Biochemist: Which surface of the target, a CopG family ribbon-helix-helix protein from the Rhizobium/Agrobacterium group, does this nanobody cover?

Target sequence: MHLAENDNAATLTLVTNEETVARYRALRKQLDVESDAELVDLALEARDHSSLRTAANATQTKMATSLSLTLPRETLATLAEERMRTGKSYEETIREALRMLASLALSEPAFTAIELAS

Starting nanobody: EVQLLESGGGLVQAGDSLRLSCAASGRTFINSDRGWFRQAPGKEREFVAAIKWSGGSTYYADSVKGRFTISRDNAKNTVYLQMNSLKPEDTAIYYCAAVDIVGKTLYVPNENNNYWGQGTQVTVSS

The two are predicted to dock like this:
Amino acid sequence: MHLAENDNAATLTLVTNEETVARYRALRKQLDVESDAELVDLALEARDHSSLRTAANATQTKMATSLSLTLPRETLATLAEERMRTGKSYEETIREALRMLASLALSEPAFTAIELAS
Amino acid sequence: EVQLLESGGGLVQAGDSLRLSCAASGRTFINSDRGWFRQAPGKEREFVAAIKWSGGSTYYADSVKGRFTISRDNAKNTVYLQMNSLKPEDTAIYYCAAVDIVGKTLYVPNENNNYWGQGTQVTVSS
Repeated sequence: MHLAENDNAATLTLVTNEETVARYRALRKQLDVESDAELVDLALEARDHSSLRTAANATQTKMATSLSLTLPRETLATLAEERMRTGKSYEETIREALRMLASLALSEPAFTAIELAS
Repeated sequence: EVQLLESGGGLVQAGDSLRLSCAASGRTFINSDRGWFRQAPGKEREFVAAIKWSGGSTYYADSVKGRFTISRDNAKNTVYLQMNSLKPEDTAIYYCAAVDIVGKTLYVPNENNNYWGQGTQVTVSS
């Protein structure tokens, strides 16, 4: 599976837990995003500025579920730079980012979403 | 603990200007996006303006565009709302909150979260 129209994208397959896959699916539905890239970019943005929120404690979960993401070169480069800077795997980085985005977008009644004018 | 404090409210005449401040005590909210909201008696709290921590992007409700300017001083961990050409319909309690701006969506803590300041009253007489 893959490729983008211009070969500037690749498929990244993560071995992760069922909670992360479920969270991904819920976020796709809730946010009505059309691509893996859009969701991953939103998640990474949410992570950058969300130090104020107490993240829900993750339970120990089995890392045996695959999540395949088609990501553009720019997003893959960002993940690679993050891995070099932090030592975290791509899976850990994306899992943490998805958790932060979900804490905003799926945590009613804790937050209300307002669409900003462009 | 809640650590945002609004100040600068008061009674002014229509057409006047007023500057509100939102200061964080300590360093709890150093890297947070901030928003201003207002609530008139008998009405729901409504969005006024927001600013991203980094990059300086700003966002406004249509009702205040061109009249209000949000800014921040990161050295003082303080966000300001400059309100010009005030109208009686701007009368409200103004609240500051720590918010998250992600893409084109502002995520706002609900009323009973501890991310809100206690509010400052702005009253604009005709």

Structural biologist: It covers the C-terminal strand and neighbouring helices. Numbering each chain sequentially, the binder's CDR3 pairs its backbone with the target's T112, I114 and L116, while the binder's K52 and D100 form salt bridges with the target's E45 and R53, respectively. All structures and binding effects here come from computation rather than measurement. Each mutant is compared with the template, the best design so far.

Biochemist: Would swapping the template for the K104R mutant improve binding?

Structural biologist: No, it's predicted to be a lateral change. This CDR3 residue keeps its backbone pairing with the target's L116. Arginine adds a hydrogen bond to that backbone and touches the target's S118, without evident benefit, so lysine stays.

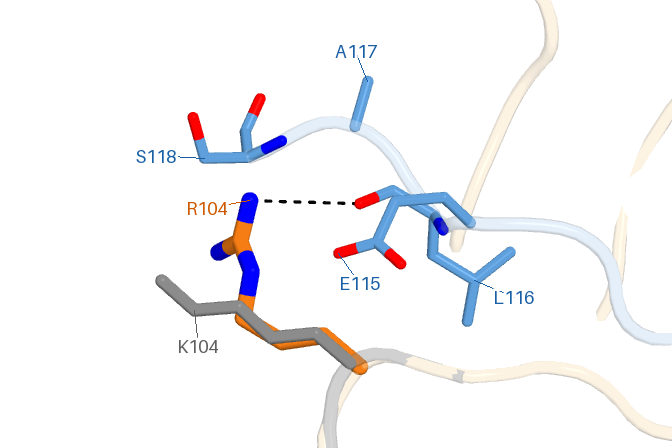
K104R near the target's E115, L116, A117 and S118, with the old side chain gray, the new one orange and target residues blue. The close-ups each come from a single predicted structure, whose polar contacts are dashed; the text follows the consensus of the predictions, so the two can differ.

Biochemist: True or false: with N31R+V108Y, the binder no longer binds as well as the template.

Structural biologist: True, it's predicted to bind less well, with no reliable pose. In the template, N31 in CDR1 only grazes the target's H49, while V108 pairs with the target's T112 and rests against I114. Tyrosine may crowd the strand, but either mutation could be responsible.

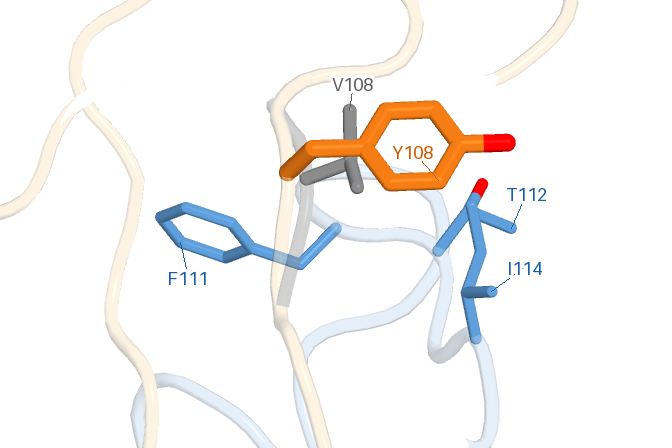
V108Y laid onto the template's pose, near the target's F111, T112 and I114.

Biochemist: Describe how V102I+L106S binds compared with the template.

Structural biologist: Much more weakly, by prediction, and its placement is uncertain. The binder's V102 normally nestles against the target's L42, E45 and A46, and L106 covers the target's I114 and L116. Isoleucine may be too large for the first spot, or serine too small and polar for the second.

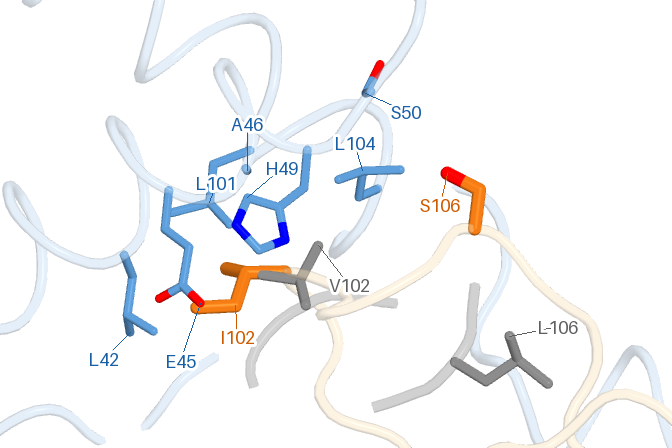
V102I+L106S, with the target's L42, E45, A46, H49, L101 and L104.

Biochemist: What happens when the binder carries L106M?

Structural biologist: Predicted binding stays level. Methionine preserves the backbone pairing with the target's I114 and the side-chain contacts with I114 and L116. This patch apparently accepts another flexible hydrophobic residue, but the template keeps leucine.

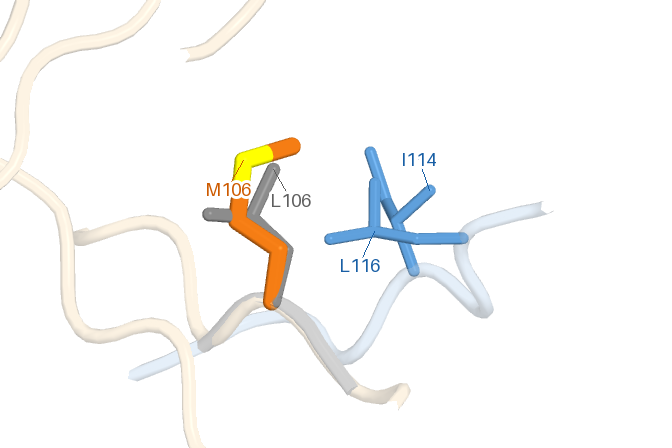
L106M beside the target's I114 and L116.

Biochemist: Would L106F+Y107K be an improvement?

Structural biologist: No, a large predicted setback, with no dependable pose. The template's Y107 lies against the target's L104, A105 and A113, a nonpolar surface likely to disfavor lysine's charge. Phenylalanine might also fit the target's I114 and L116 poorly.

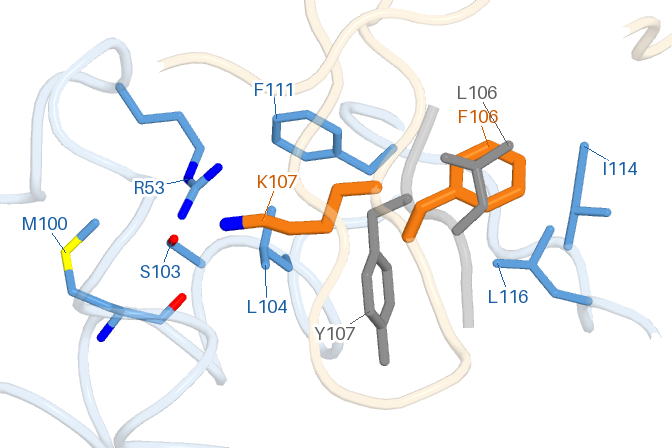
L106F+Y107K laid onto the template's pose, near the target's L104, F111, I114 and L116.

Biochemist: True or false: T105F+Y107V weakens binding.

Structural biologist: True in the prediction, which leaves the pose unresolved. The binder's T105 and Y107 both touch the target's A113 in the template. Valine may leave tyrosine's space underfilled, or phenylalanine may be awkward beside it; their effects can't be separated.

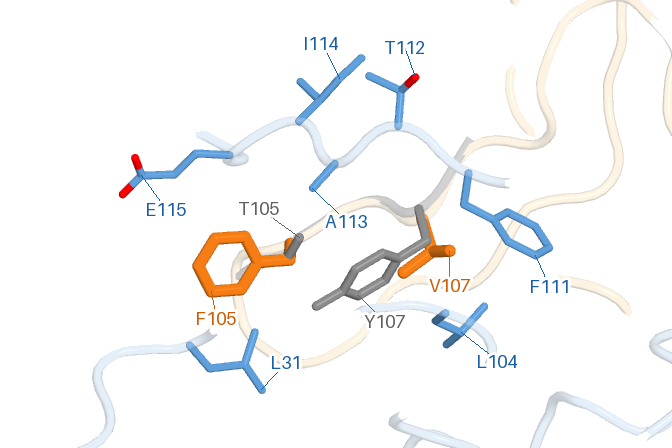
T105F+Y107V laid onto the template's pose, near the target's L31, L104, A113 and E115.

Biochemist: How does D33G+N110S compare with the template?

Structural biologist: It's expected to bind more weakly, and no convincing pose emerges. The binder's D33 only brushes the target's H49, but N110 hydrogen-bonds to the target's P109, A110 and T112. Serine may be too short to maintain that network, though glycine could also loosen CDR1.

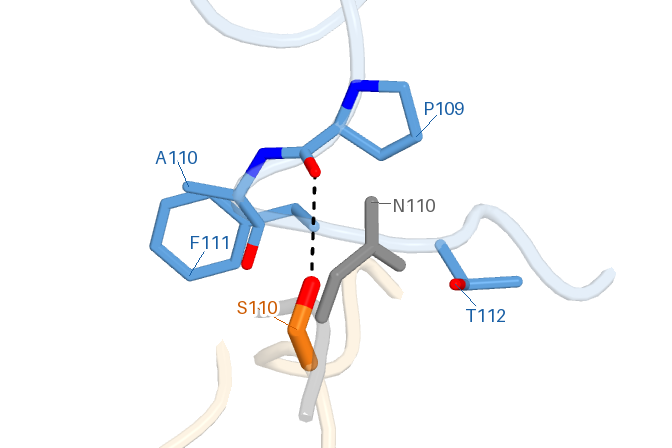
N110S near the target's P109, A110, F111 and T112.

Biochemist: What does G103Y+L106I do to binding?

Structural biologist: Predicted binding deteriorates, without a trustworthy pose. The binder's G103 normally hydrogen-bonds through its backbone to the target's E45, and may have no room for a ring. Isoleucine's branching could also alter the fit against the target's I114 and L116.

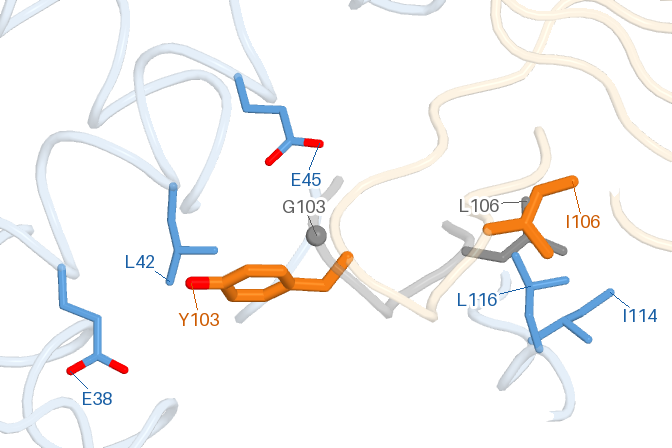
G103Y+L106I near the target's E38, L42, E45, I114 and L116.

Biochemist: Would switching to S32R+V108T help?

Structural biologist: No, it's a lateral move in the prediction, so the template stands. Neither serine nor arginine at binder position 32 makes a lasting target contact. Threonine keeps valine's backbone pairing with the target's T112 but loses its contact with I114. Meanwhile, the binder's F47 reaches I114 and its D33 hydrogen-bonds to the target's H49, perhaps compensating.

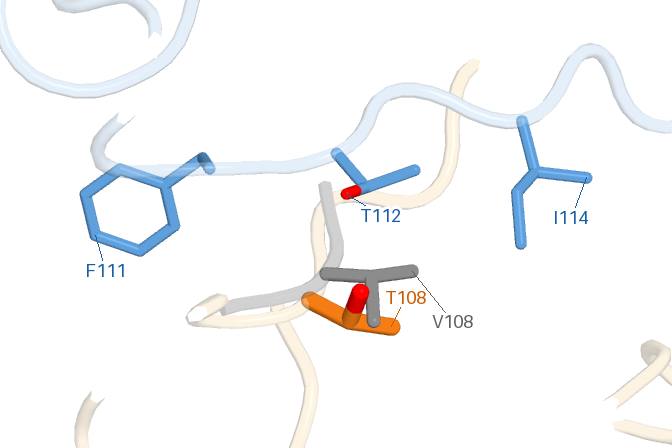
V108T beside the target's F111, T112 and I114.

Biochemist: True or false: with D100Y+P109Q, the binder no longer matches the template.

Structural biologist: False; it's predicted to bind better, and becomes the template. Y100 gives up aspartate's salt bridge with the target's R53, but spreads across H49, S51, L52, L104 and F111 and hydrogen-bonds to S51. Q109 touches the target's F111, as proline did.

Elsewhere, the binder's F37 meets the target's I114 and its I101 backbone bonds to H49, while its N110 and Y115 lose their packing against the target's F111 and L52, respectively. Burying the tyrosine ring plausibly outweighs the losses, but neither mutation is tested alone.

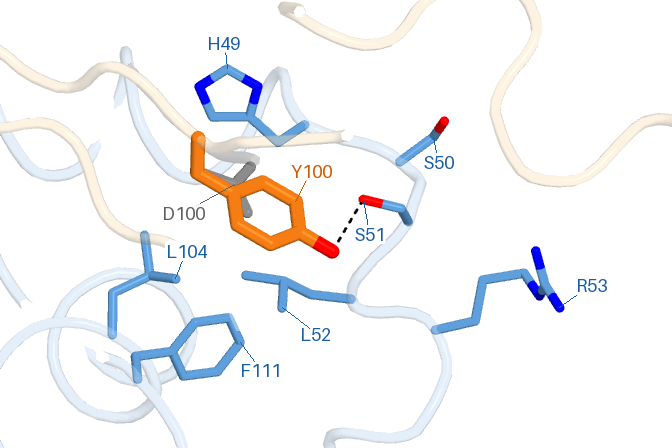
D100Y among the target's H49, S51, L52, R53, L104 and F111.

Biochemist: Describe how T105R binds compared with this new template.

Structural biologist: More tightly, according to the prediction. Threonine touched only the target's A113. Arginine instead lies along the target's L31 and E115, hydrogen-bonds to the L31 backbone and forms a salt bridge with E115. Its length and charged tip appear to suit both partners, and T105R joins the template.

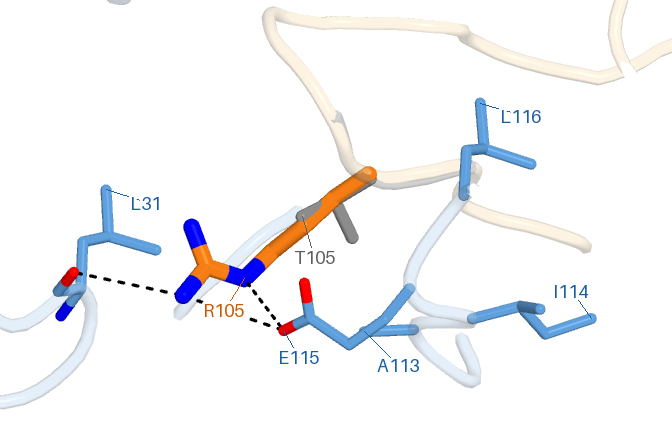
T105R near the target's L31, A113 and E115.

Biochemist: What happens with Y107W?

Structural biologist: Predicted binding deteriorates sharply. Tryptophan trades tyrosine's contacts with the target's L104 and A105 for L31, V33, E38, L42, F111 and T112, with a hydrogen bond to E38. The binder's Y100 loses the target's L104, its I101 loses the bond to H49, and its D33 approaches the like-charged target E45. The larger ring seems to win contacts by disturbing the surrounding fit.

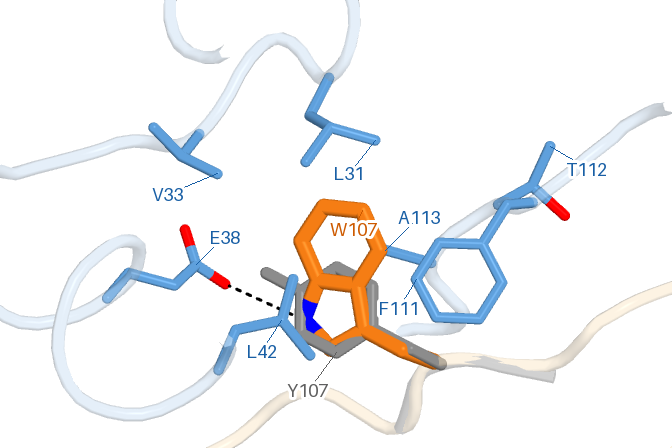
Y107W with the template laid onto the new pose, near the target's L31, V33, E38, L42 and F111.

Biochemist: Would R105L+Q109L improve on the template?

Structural biologist: No, it's a major computed setback, and the pose is uncertain. Leucine cannot reproduce R105's salt bridge with the target's E115 or its side-chain hydrogen bond to L31. That may explain the drop, though replacing Q109 beside the target's F111 could contribute.

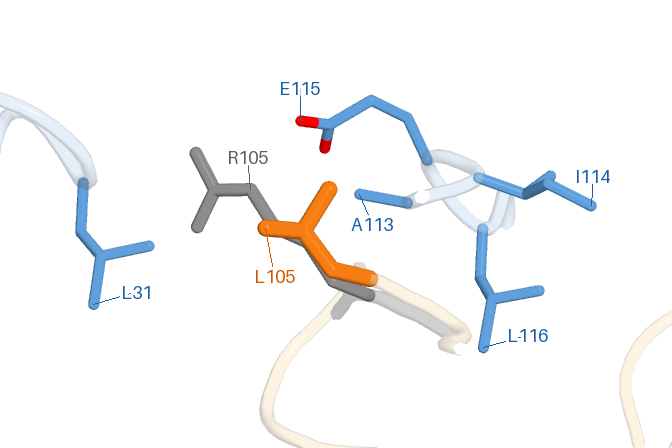
R105L laid onto the template's pose, near the target's L31, A113 and E115.

Biochemist: True or false: V108I+Q109F binds less well than the template.

Structural biologist: True, far less well in the prediction. I108 retains the backbone pairing with the target's T112, while F109 reaches beyond F111 to the target's L101, L104 and A105. The pose shifts: the binder's Y100 leaves the target's L104 and F111 for L42, E45 and A46, and its D33 loses a hydrogen bond to H49. The new ring may compete with Y100 for space, though isoleucine's part is unknown.

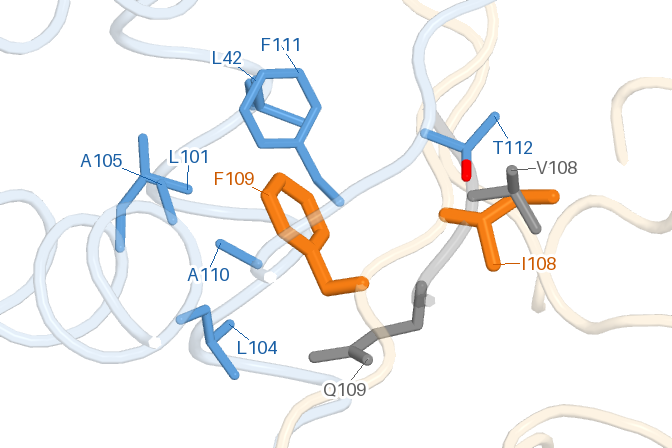
V108I+Q109F with the template laid onto the new pose, near the target's L101, L104, A105, F111 and T112.

Biochemist: How does R105K+N110Y compare?

Structural biologist: It's modelled as binding more weakly. Lysine keeps the salt bridge with the target's E115 but loses L31. Tyrosine leans against the target's T112, giving up asparagine's hydrogen bonds to P109, A110 and T112. The binder's Q109 picks up a bond to the target's P109 backbone, apparently not enough to offset these losses.

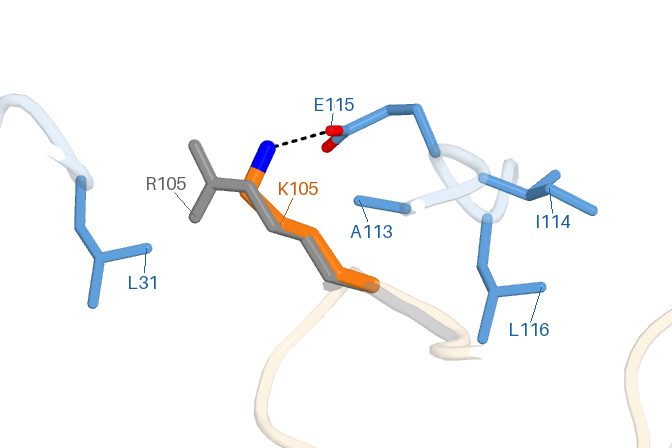
R105K near the target's L31, A113 and E115.

Biochemist: What happens to binding with K52V?

Structural biologist: It's predicted to fall steeply. This CDR2 lysine forms a salt bridge with the target's E45, whereas short, neutral valine makes no persistent contact. As the only mutation, it suggests that this charge pair matters greatly.

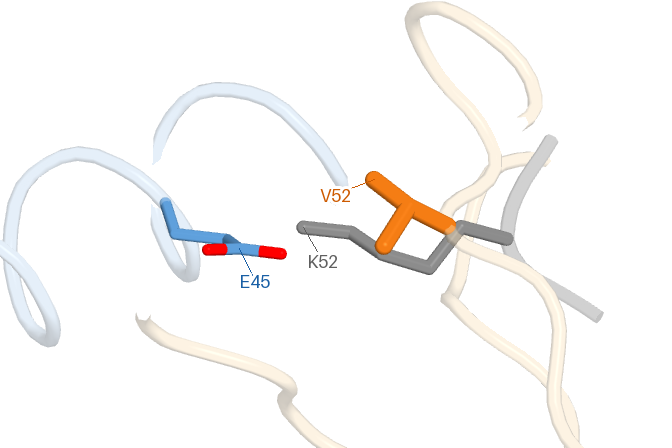
K52V near the target's E45.

Biochemist: Would I101E+L106P make a better binder?

Structural biologist: No, it's a severe predicted setback, with no well-defined pose. Glutamate puts a charge where the binder's I101 touches the target's hydrophobic L116. Proline lacks the backbone NH used in strand pairing, so it could disrupt position 106's link to the target's I114. Either might be enough.

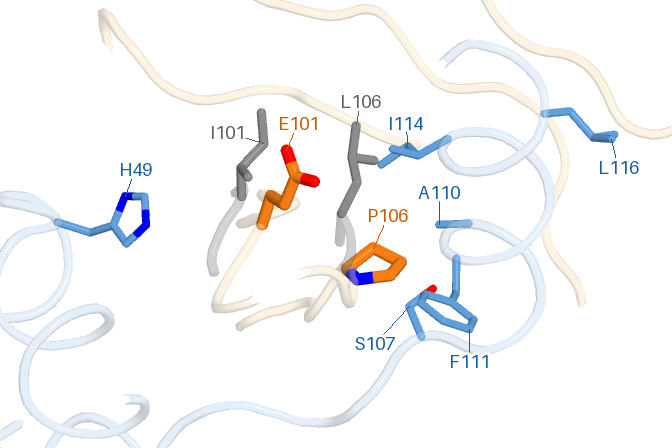
I101E+L106P near the target's H49, F111, I114 and L116.

Biochemist: True or false: G103R+L106W falls short of the template.

Structural biologist: True, it's expected to bind much less well, and it can't be placed reliably. Both mutations add bulk, one where glycine's backbone meets the target's E45, the other over the target's I114 and L116. Crowding is plausible, but neither mutation can be singled out.

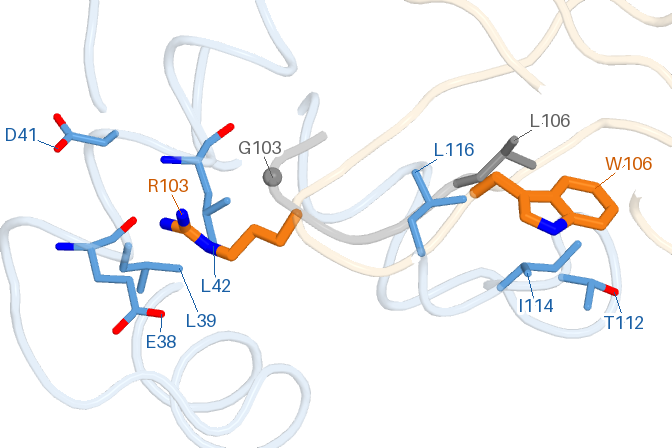
G103R+L106W laid onto the template's pose, near the target's E38, D41, L42, I114 and L116.

Biochemist: Which design is best overall?

Structural biologist: The one carrying D100Y+T105R+P109Q. It's predicted to bind far better than the starting nanobody, with moderate confidence in the modelled interface.

Final sequence: EVQLLESGGGLVQAGDSLRLSCAASGRTFINSDRGWFRQAPGKEREFVAAIKWSGGSTYYADSVKGRFTISRDNAKNTVYLQMNSLKPEDTAIYYCAAVYIVGKRLYVQNENNNYWGQGTQVTVSS

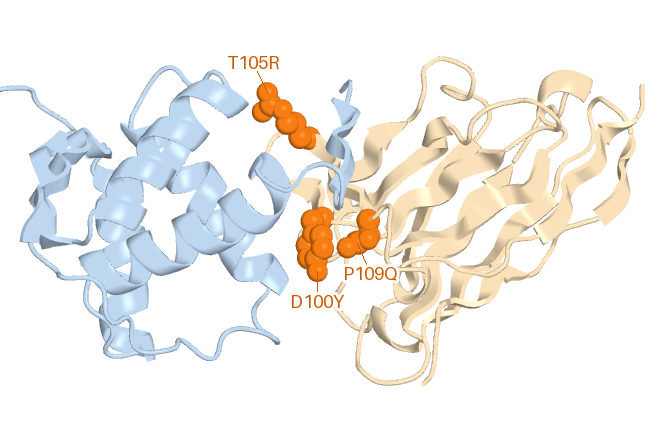
The final complex, with the target pale blue, the binder pale orange and side chains that differ from the start as orange spheres.

Biochemist: So what does this target want from a binder?

Structural biologist: The predictions favor a CDR3 whose positions 104, 106 and 108 pair backbones with the target's L116, I114 and T112. Leucine or methionine suits binder position 106, with the binder's F37, F47, Y59 and I101 helping cover the target's hydrophobic strand residues. Binder position 104 accepts lysine or arginine.

They also favor positive side chains facing the target's glutamates: lysine at binder position 52 for E45, and arginine at 105 for E115, where it also reaches L31. Tyrosine suits binder position 107 and, alongside Q109, position 100, both rings meeting the target's L104. The binder's V102, G103 and hydrogen-bonding N110 look worth keeping, although they change only in double mutants.

The clearest things to avoid are losing the binder's K52 and enlarging its Y107 to tryptophan. Double mutants also caution against proline in the paired strand, charges against nonpolar patches, and bulk at binder positions 103, 106 and 109. Extra contacts seem to help only when the surrounding fit survives.